# Editing a minibinder against a PadR family regulator

The surface covered by this binder ran across neighbouring helices of the target and onto its strands and loops. It mixed exposed hydrophobic side chains and glycines with positively charged lysines and arginines. The target was a PadR family transcriptional regulator from the Bacteroidota/Chlorobiota group, or possibly one domain of it, and the binder was a helical protein of 85 residues.

Target sequence: MKGTFIGEFEELVLLSIAILEDNAYGVAIKEEIKKKAKRNPSIGALHSAFKRLEEKGFIKSHLGEQTPERGGRRKLYYSLTNAGIKALNRSRDLRNSMWDAIPQLILSPKK

Starting binder sequence: LNVKLTDDMSKSEKMEAFFNALEQEAGEEEMKLVLENMEELDEVVEIFLKNPGDPEGSEKKAEEYFKDKPEFLKVIERAFKKLLQ

Predicted structure:
């Protein structure tokens, strides 16, 4: 599997797209990262992440419908591909397996 | 921080300078316009990078390809004008 590793910020973007479901557009993604991860990503960071994730085949984009309420402007939406979903699951499963391997004594504050 | 464009800069460095200028120049509504047009952004910025000393001419050239996006192109033009000072 080529490009199976995802960076920490790329993972936040993928997670935000998953959380937003049918409403994953750029402003919403930026706000979701701000709310859930306490980070306010720059436009450049988002551009780089979207470009890399599309190149890896983990996301795709599409234009939403024109609506009179928006003056005819269309939102650009993102969705996870099957490969993107698999990459998220692998990242979670790897991290969980390492967490499960930690002896409980190590995680318990002493003294 | 304002980083001016120079001929010695790589394409990656020029893109970083552009995004820094954009972050400083764009208000909330302009940022939304950029986020709504992220699919076209690389192509538009490339037009401006081919003639960085003439952002107004580049904006007019970009209009030939992106006719229904005048507000978006003006945001990009303003960011490139910032890089000229």
């Amino acid at each position: 599997m080529k490009g199976t590793f995802i960076g920490e910020f790329e993972e936040l973007v993928l997670l935000s797209i998953a959380i937003l479901e049918d409403n994953a557009y750029g402003v919403a993604i930026k706000e979701e990262i701000k709310k859930k991860a306490k980070r306010n990503p720059s436009i450049g960071a988002l551009h780089s992440a979207f470009k890399r994730l599309e190149e890896k085949g983990f996301i795709k984009s599409h234009l939403g419908e024109q609506t009179p309420e928006r003056g005819g402007r269309r939102k650009l939406y993102y969705s996870l591909t099957n490969a993107g979903i698999k990459a998220l699951n692998r990242s979670r499963d790897l991290r969980n397996s390492m967490w499960d391997a930690i002896p409980q004594l190590i995680l318990s504050p002493k003294k | 921080l304002n980083v001016k464009l120079t001929d010695d800069m790589s394409k990656s460095e020029k893109m970083e300078a552009f995004f820094n200028a954009l972050e400083q120049e764009a208000g909330e509504e302009e940022m939304k316009l950029v986020l709504e047009n992220m699919e076209e952004l690389d192509e538009v910025v490339e037009i401006f990078l081919k003639n960085p000393g003439d952002p107004e001419g580049s904006e007019k050239k970009a209009e030939e390809y992106f006719k229904d996006k005048p507000e978006f192109l003006k945001v990009i033009e303003r960011a490139f004008k910032k890089l000229l000072q």

All structures and outcomes described here were predicted by computation, not measured in experiments.

In the starting model, binder Phe19, Leu22, Met31 and Val34 gathered around target Ile43, while binder Leu35 lay against target Gly26 and Val27. Binder Glu36 formed salt bridges with target Arg70 and Arg73, and binder Asp42 engaged target His47 and Lys51.

Each trial applied a set of edits to the best binder so far, called the incumbent. The edits were carried forward only if the variant outranked it.

## Trial 1: leucine 33 to glutamine, leucine 35 to phenylalanine, glutamate 36 to arginine

Once these edits were made, the binder was predicted to grip the target more loosely than the incumbent did. Binder Arg36 gained a hydrogen bond to the backbone of target Arg74, but it gave up the glutamate's salt bridges and put positive charge beside target Arg73, a plausible cost. Binder Phe35 extended its reach to target Lys30 and Leu46, while binder Gln33 only grazed target Arg73.

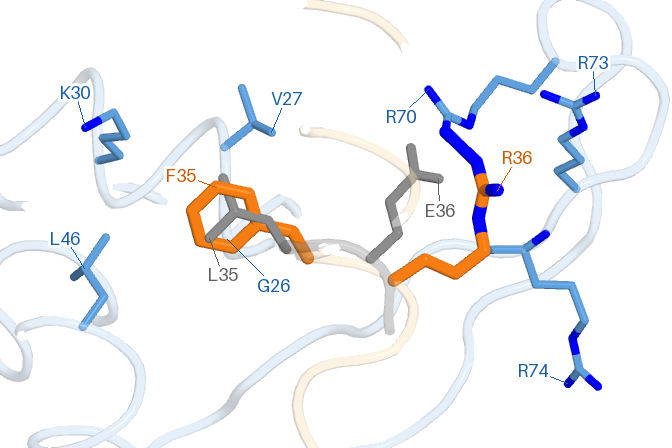
Leucine 35 to phenylalanine and glutamate 36 to arginine near target Val27, Leu46 and Arg73, with old side chains gray, new ones orange and target residues blue. The close-ups each come from a single predicted structure, whose polar contacts are dashed; some don't hold up in repeat predictions, and the text doesn't count them.

## Trial 2: methionine 31 to glutamate, lysine 32 to valine, glutamate 36 to leucine, glutamate 39 to methionine

The variant's predicted interaction lost much strength against the incumbent. It could not be placed reliably on the target, so its new contacts were unknown. Binder Leu36 could not have kept the salt bridges to target Arg70 and Arg73, but four simultaneous edits left the cause open.

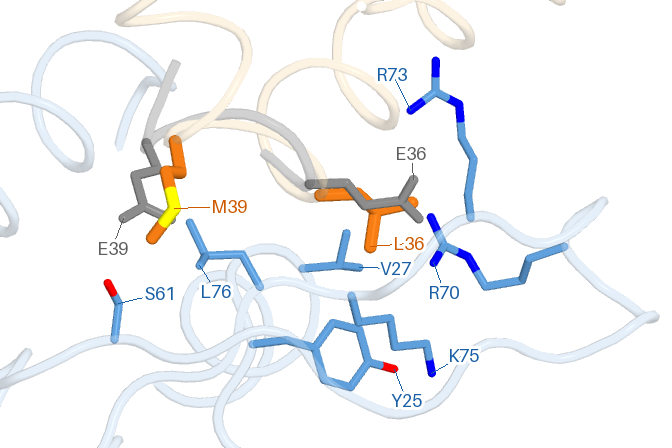
Glutamate 36 to leucine and glutamate 39 to methionine, with target Arg70, Arg73 and Leu76.

## Trial 3: leucine 22 to methionine, glutamate 23 to lysine, leucine 33 to methionine, leucine 35 to asparagine

Set against the incumbent, this variant's predicted binding was judged far worse. No dependable arrangement of the complex emerged. Polar asparagine may have been a poor substitute for binder Leu35 against target Gly26 and Val27, and the edits at binder positions 22 and 23 also altered the surroundings of target Ile43.

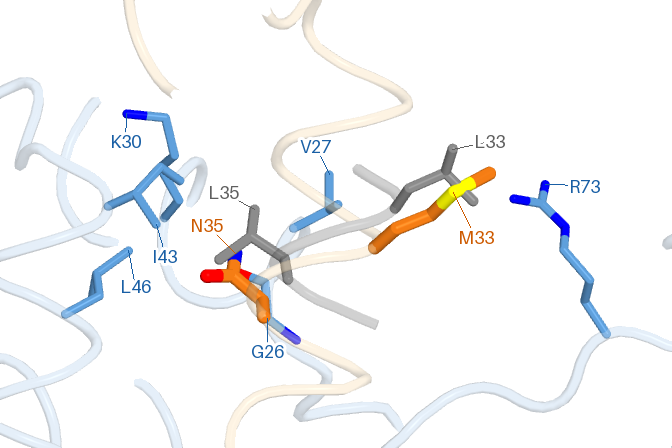
Leucine 35 to asparagine and leucine 33 to methionine, overlaid on the earlier design's pose near target Gly26, Val27 and Arg73.

## Trial 4: phenylalanine 19 to alanine, leucine 22 to glutamate, aspartate 42 to glycine

For these edits, predicted binding was far lower, and the binder's position became uncertain. Alanine removed the ring that had covered target Ile43, Gly44 and His47, and glutamate replaced a hydrophobic neighbour of target Ile43. Glycine left no side chain to meet target His47 and Lys51. Any of these losses could have mattered.

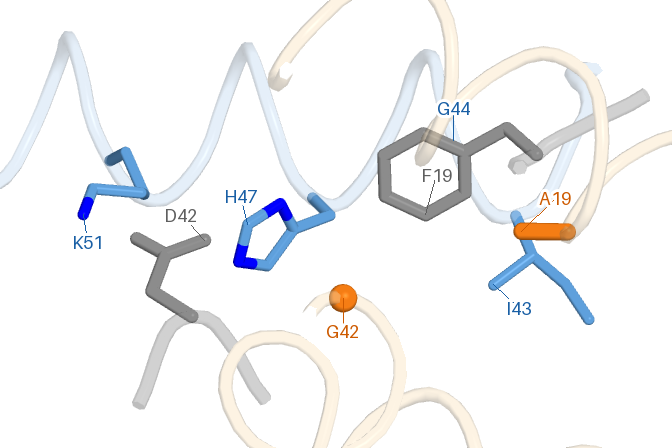
Phenylalanine 19 to alanine and aspartate 42 to glycine, with target Ile43, His47 and Lys51.

## Trial 5: methionine 31 to glutamate, asparagine 37 to serine, aspartate 42 to glutamate

With these edits, the binder was predicted to grip more tightly, and it became the incumbent. Binder Glu31 still packed on target Ile43 and added a salt bridge to target Lys30. Binder Glu42 preserved the aspartate's bonds to target His47 and Lys51, and its longer chain also lay against both. Binder Ser37 only brushed target Arg73.

Elsewhere, binder Asn20 gained hydrogen bonds to target Ser42 and the Gly44 backbone, while binder Glu36 lost its bridge to target Arg73. Glu31 had also appeared in trial 2, so an edit could not be judged apart from its companions.

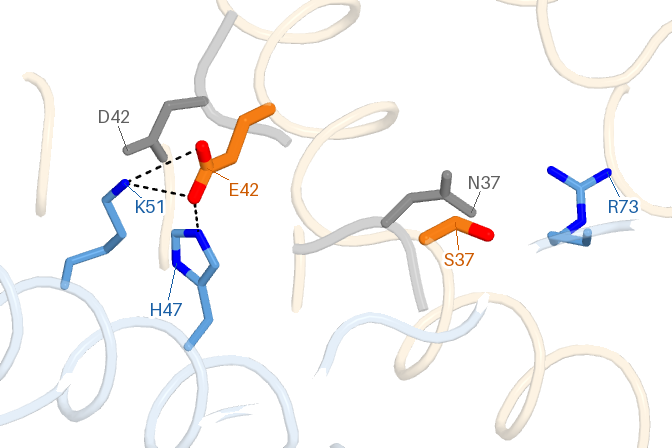
Aspartate 42 to glutamate and asparagine 37 to serine, with target His47, Lys51 and Arg73.

## Trial 6: glutamate 31 to methionine, glutamate 42 to proline, phenylalanine 66 to aspartate

The modelled interaction weakened greatly relative to the incumbent, and no trustworthy complex was obtained. The edits removed the acids that had paired with target Lys30 and Lys51, along with the ring resting on target Arg73. Proline, which lacks a backbone amide hydrogen, may also have disturbed the binder's third helix.

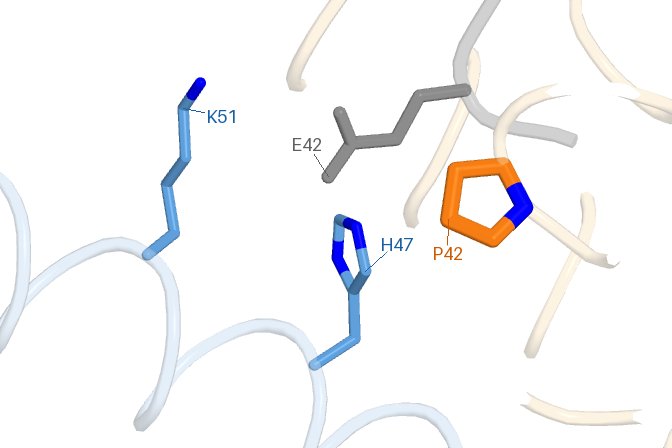
Glutamate 42 to proline, with target His47 and Lys51.

## Trial 7: leucine 5 to isoleucine, lysine 32 to proline, valine 44 to isoleucine, glycine 53 to aspartate

This variant's predicted binding was judged about equivalent, so the incumbent stayed. Binder positions 5, 44 and 53 made no lasting target contact before or after. Binder Pro32 mostly gave up the lysine's contact with target Val27, which binder Glu36 picked up. The lysine therefore seemed dispensable.

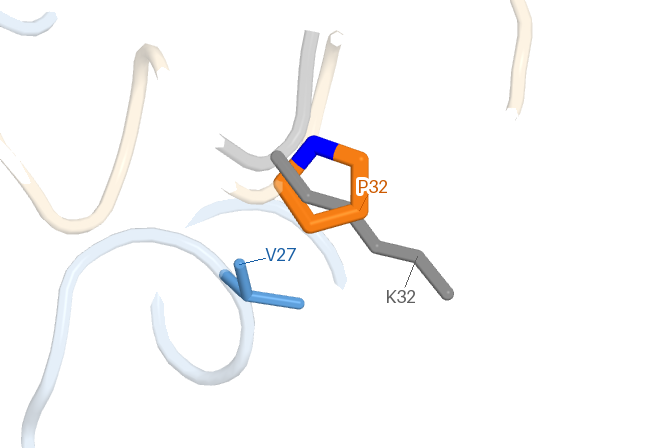
Lysine 32 to proline beside target Val27.

## Trial 8: lysine 32 to alanine, serine 37 to aspartate, lysine 69 to glutamate, phenylalanine 80 to methionine

For this set, predicted binding was higher, and the variant became the incumbent. Where serine had made only glancing contact, binder Asp37 formed salt bridges with target Arg70 and Arg73. That charge pairing was the likeliest benefit, though it was not tested alone. Binder Ala32 and Glu69 hardly met the target, and binder Met80 had no stable contact. Binder Glu36 now packed on target Tyr25 and Val27.

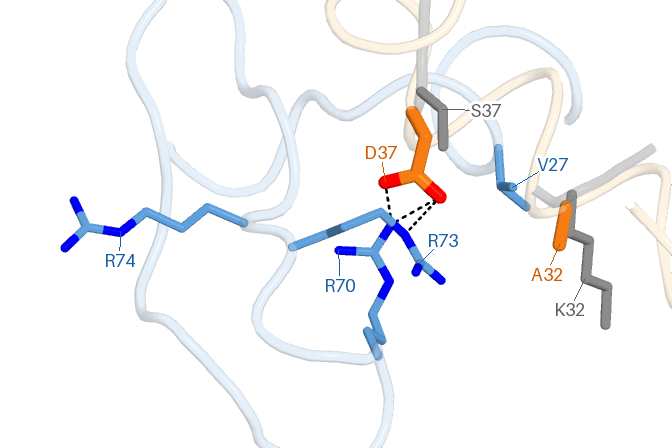
Serine 37 to aspartate and lysine 32 to alanine, with target Val27, Arg70 and Arg73.

## Trial 9: glutamate 23 to threonine, leucine 35 to tyrosine, glutamate 40 to tryptophan

After these edits, the binder was expected to grip far more loosely than the incumbent, and it had no convincing placement. Binder Glu23 had formed a salt bridge with target Lys30 and a hydrogen bond to the target Ile43 backbone, a pairing that short, neutral threonine could not reproduce. Tyrosine may also have crowded the site that binder Leu35 filled among target Gly26, Val27, Lys30 and Ile43.

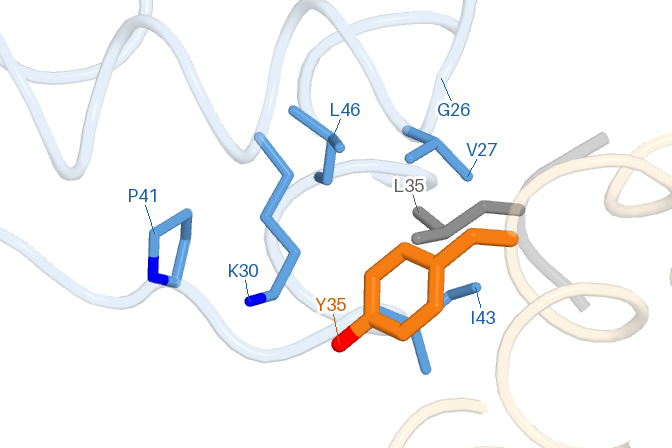
Leucine 35 to tyrosine, with target Gly26, Val27, Lys30 and Ile43.

## Trial 10: valine 3 to isoleucine, valine 34 to phenylalanine, methionine 38 to glutamate, isoleucine 76 to phenylalanine

The predicted interaction lost considerable strength against the incumbent, leaving the binding geometry unresolved. Binder Met38 had lain on target His47 and Phe50, ring surfaces that would probably suit a charged glutamate less well. Phenylalanine added bulk where binder Val34 had met target Ile43. Binder positions 3 and 76 lay outside the interface.

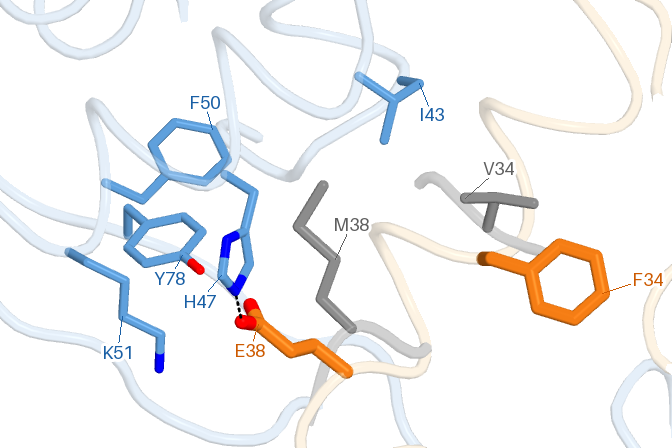
Methionine 38 to glutamate and valine 34 to phenylalanine, with target Ile43, His47 and Phe50.

## Trial 11: glutamate 36 to aspartate, glutamate 39 to methionine

Compared with the incumbent, this variant's predicted binding was judged better, and both edits were kept. Binder Glu36 had hydrogen-bonded to the backbone of target Val27. The shorter Asp36 bonded to the backbones of both target Gly26 and Val27, and its own backbone bonded to that of target Leu76. Binder Met39 retained the glutamate's contact with target Leu76 and added target Leu63.

Aspartate is well suited to accepting hydrogen bonds from backbone amides at the start of a helix, and methionine to covering exposed leucines. Either or both could have supplied the gain.

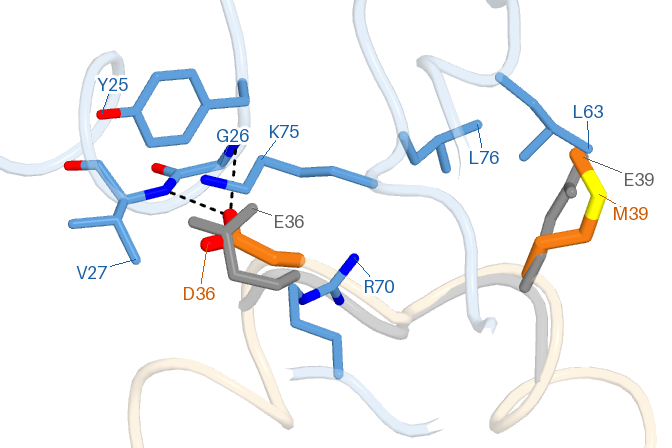
Glutamate 36 to aspartate and glutamate 39 to methionine, with target Gly26, Val27, Leu63 and Leu76.

## Trial 12: leucine 35 to aspartate, methionine 39 to alanine, tyrosine 65 to arginine, aspartate 68 to glutamate

For these edits, computed binding was much lower, with no credible bound arrangement. Aspartate put a charge in binder Leu35's largely nonpolar site, and alanine was probably too short to span target Leu63 and Leu76. Binder Tyr65 and Asp68 had both held target Arg73, so an arginine at position 65 also risked repulsion.

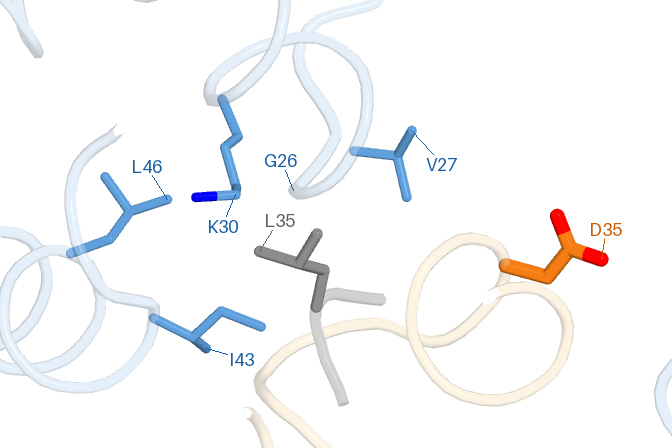
Leucine 35 to aspartate, overlaid on the earlier design's pose near target Gly26, Val27 and Ile43.

## Trial 13: lysine 4 to glutamate, glutamate 31 to phenylalanine, leucine 35 to alanine, aspartate 36 to glutamate

Once these edits were in place, the predicted grip was far looser than the incumbent's, and the binder could not be located with confidence. Alanine probably left a gap between target Val27 and Ile43, while lengthening binder Asp36 may have upset its bonds to the target backbone. Binder Phe31 added bulk where glutamate had met target Ile43. Binder Lys4 had been outside the interface.

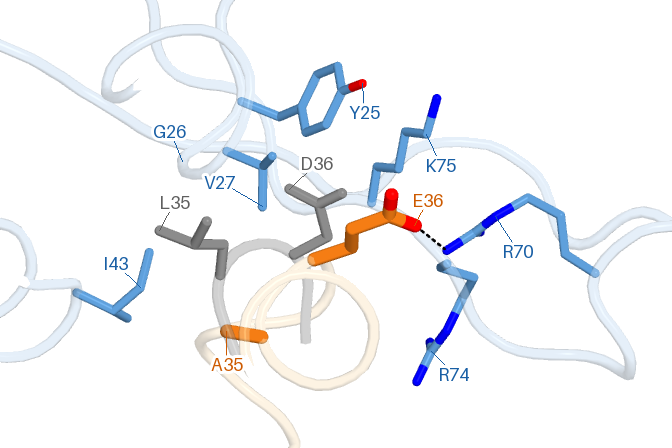
Aspartate 36 to glutamate and leucine 35 to alanine, with target Gly26, Val27 and Ile43.

## Trial 14: phenylalanine 19 to valine, leucine 35 to methionine, tyrosine 65 to tryptophan

The variant's modelled interaction was far weaker than the incumbent's, and its orientation was uncertain. All the replacements were hydrophobic, which suggested that shape mattered too. Valine offered less surface than binder Phe19 had presented to target Ile43 and His47, methionine lacked the branching of binder Leu35, and tryptophan enlarged a residue whose backbone had bonded to target Arg73.

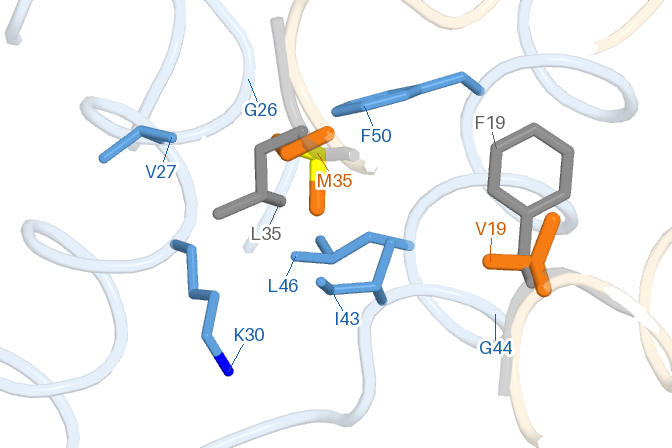
Leucine 35 to methionine and phenylalanine 19 to valine, with target Val27, Lys30 and Ile43.

## Trial 15: glutamate 31 to alanine, aspartate 36 to glutamate, aspartate 37 to asparagine, glutamate 43 to alanine

Against the incumbent, predicted binding was judged far worse. Binder Glu36 lost the aspartate's hydrogen bonds to the target backbone. Binder Asn37 hydrogen-bonded to target Arg73 but could form neither of the former salt bridges, and binder Asp68 also let go of target Gly71 and Arg73. Binder Ala31 scarcely reached target Ile43, and binder position 43 remained out of contact. The losses suggested that both the length and the charge of the aspartates mattered.

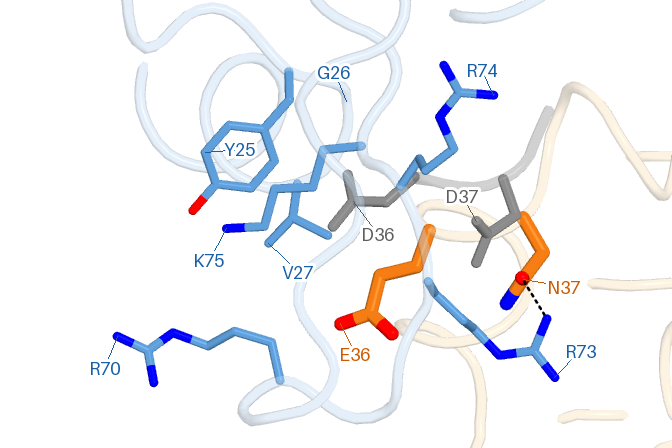
Aspartate 36 to glutamate and aspartate 37 to asparagine, with target Gly26, Val27, Arg70 and Arg73.

## Trial 16: glutamate 23 to leucine, valine 34 to alanine, glutamate 40 to valine

For this combination, predicted binding was far lower, and the model settled on no reliable complex. Leucine could not replace binder Glu23's polar bonds to target Lys30 and the Ile43 backbone. Shrinking binder Val34 probably uncovered part of target Ile43 as well. Binder Glu40 had only skimmed target Arg73 and Arg74.

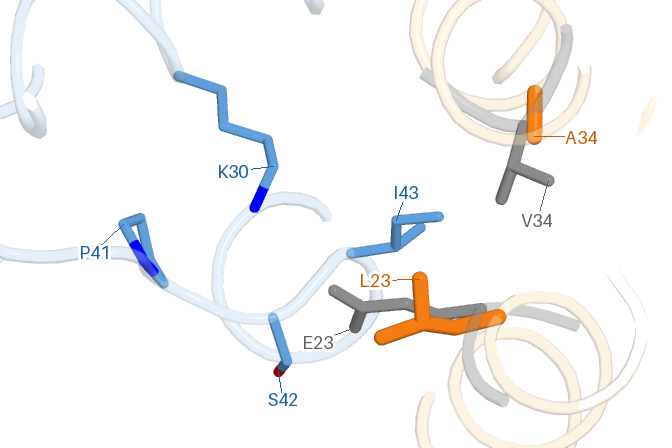
Glutamate 23 to leucine and valine 34 to alanine, with target Lys30, Ser42 and Ile43.

## Trial 17: leucine 35 to isoleucine, phenylalanine 66 to leucine

With these two edits, the binder was predicted to hold the target far more loosely than the incumbent did. Binder Ile35 touched the same target residues as leucine had, but binder Leu66 lost the ring's contact with target Arg73. Nearby, binder Tyr65 and Asp68 lost hydrogen bonds to target Arg73 and Gly71, respectively, although binder Glu69 gained a salt bridge to that arginine. An aromatic face may have helped position the target loop, but a poorer fit of isoleucine could not be excluded.

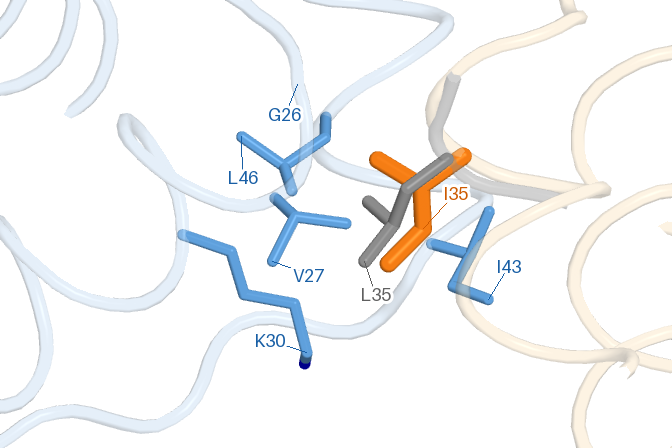
Leucine 35 to isoleucine, with target Gly26, Val27, Lys30 and Ile43.

## Trial 18: phenylalanine 19 to methionine, glutamate 40 to lysine, phenylalanine 66 to leucine

The computed interaction fell far below the incumbent's in strength. Binder Met19 kept target His47 but traded target Ile43 for Gly44, and binder Glu16 and Asn20 lost hydrogen bonds to target Ser48 and Ser42. Binder Leu66 again failed to hold target Arg73, and binder Lys40 had no lasting contact. A regained salt bridge from binder Glu31 to target Lys30 apparently did not compensate.

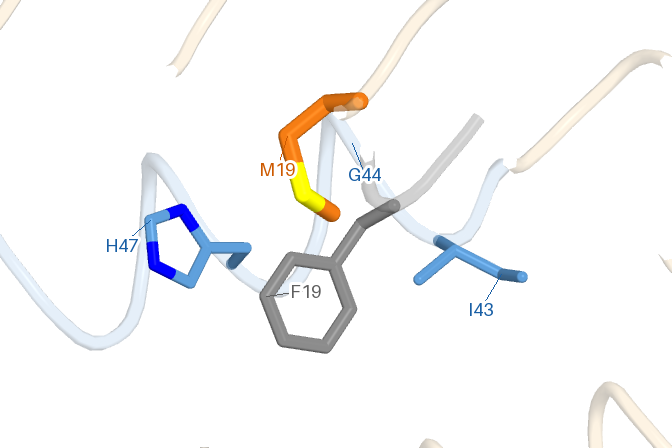
Phenylalanine 19 to methionine, with target Ile43, Gly44 and His47.

## Trial 19: glutamate 23 to aspartate, methionine 38 to glutamate, tyrosine 65 to aspartate

This variant's predicted binding was judged far worse than the incumbent's, and its placement was unreliable. Aspartate kept binder Glu23's charge but may have been too short to link target Lys30 and Ile43. As in trial 10, glutamate replaced the methionine lying on target His47 and Phe50. Binder Tyr65 had bonded to the target through its backbone, so its contacts did not explain any effect of that edit.

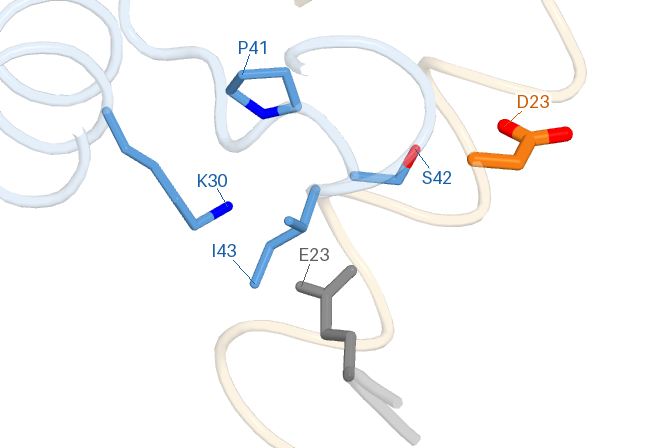
Glutamate 23 to aspartate, overlaid on the earlier design's pose near target Lys30, Ser42 and Ile43.

## The final design

The variant from trial 11 was the best overall, with a confidently modelled interface and far better predicted binding than the start. It carried Glu31, Ala32, Asp36, Asp37, Met39, Glu42, Glu69 and Met80, accumulated in trials 5, 8 and 11.

Final binder sequence: LNVKLTDDMSKSEKMEAFFNALEQEAGEEEEALVLDDMMELEEVVEIFLKNPGDPEGSEKKAEEYFKDEPEFLKVIERAMKKLLQ

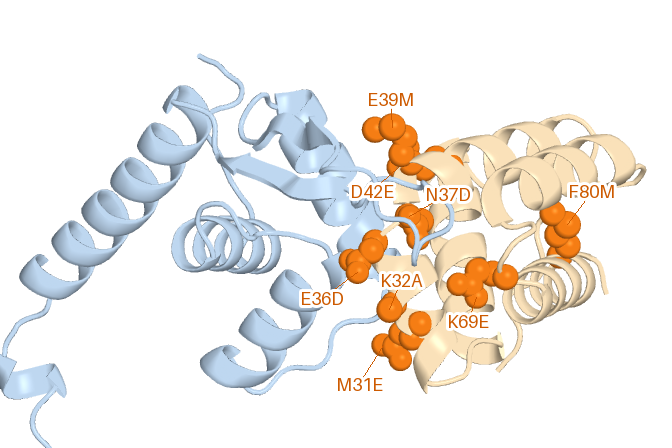
The whole final complex, with the target pale blue, the binder pale orange and side chains that differ from the start as orange spheres.

## What this target wants from a binder

Because edits came in groups, the preference at each position was an inference. The predictions favored a closely fitted hydrophobic centre, with binder Phe19, Val34 and Leu35 around target Ile43, and Leu35 also covering target Gly26 and Val27. Every variant that replaced one of these fared worse. Flexible nonpolar side chains suited the adjoining surfaces: binder Met38 on target His47 and Phe50, and binder Met39 on target Leu63 and Leu76.

Around that centre, the predictions favored acids of suitable length. Glutamates at binder positions 23 and 42 reached target Lys30 and Lys51. A short aspartate at binder position 36 met the backbone of target Gly26 and Val27, and another at 37 paired with target Arg70 and Arg73. Binder Asp68 and the aromatic Phe66 further held target Arg73.

The models argued against putting positive charge beside the target's arginine-rich loop, neutralizing these acids, or introducing charge or a different shape into the hydrophobic centre. Even replacements as mild as leucine to isoleucine or aspartate to glutamate appeared in variants predicted to bind far more weakly.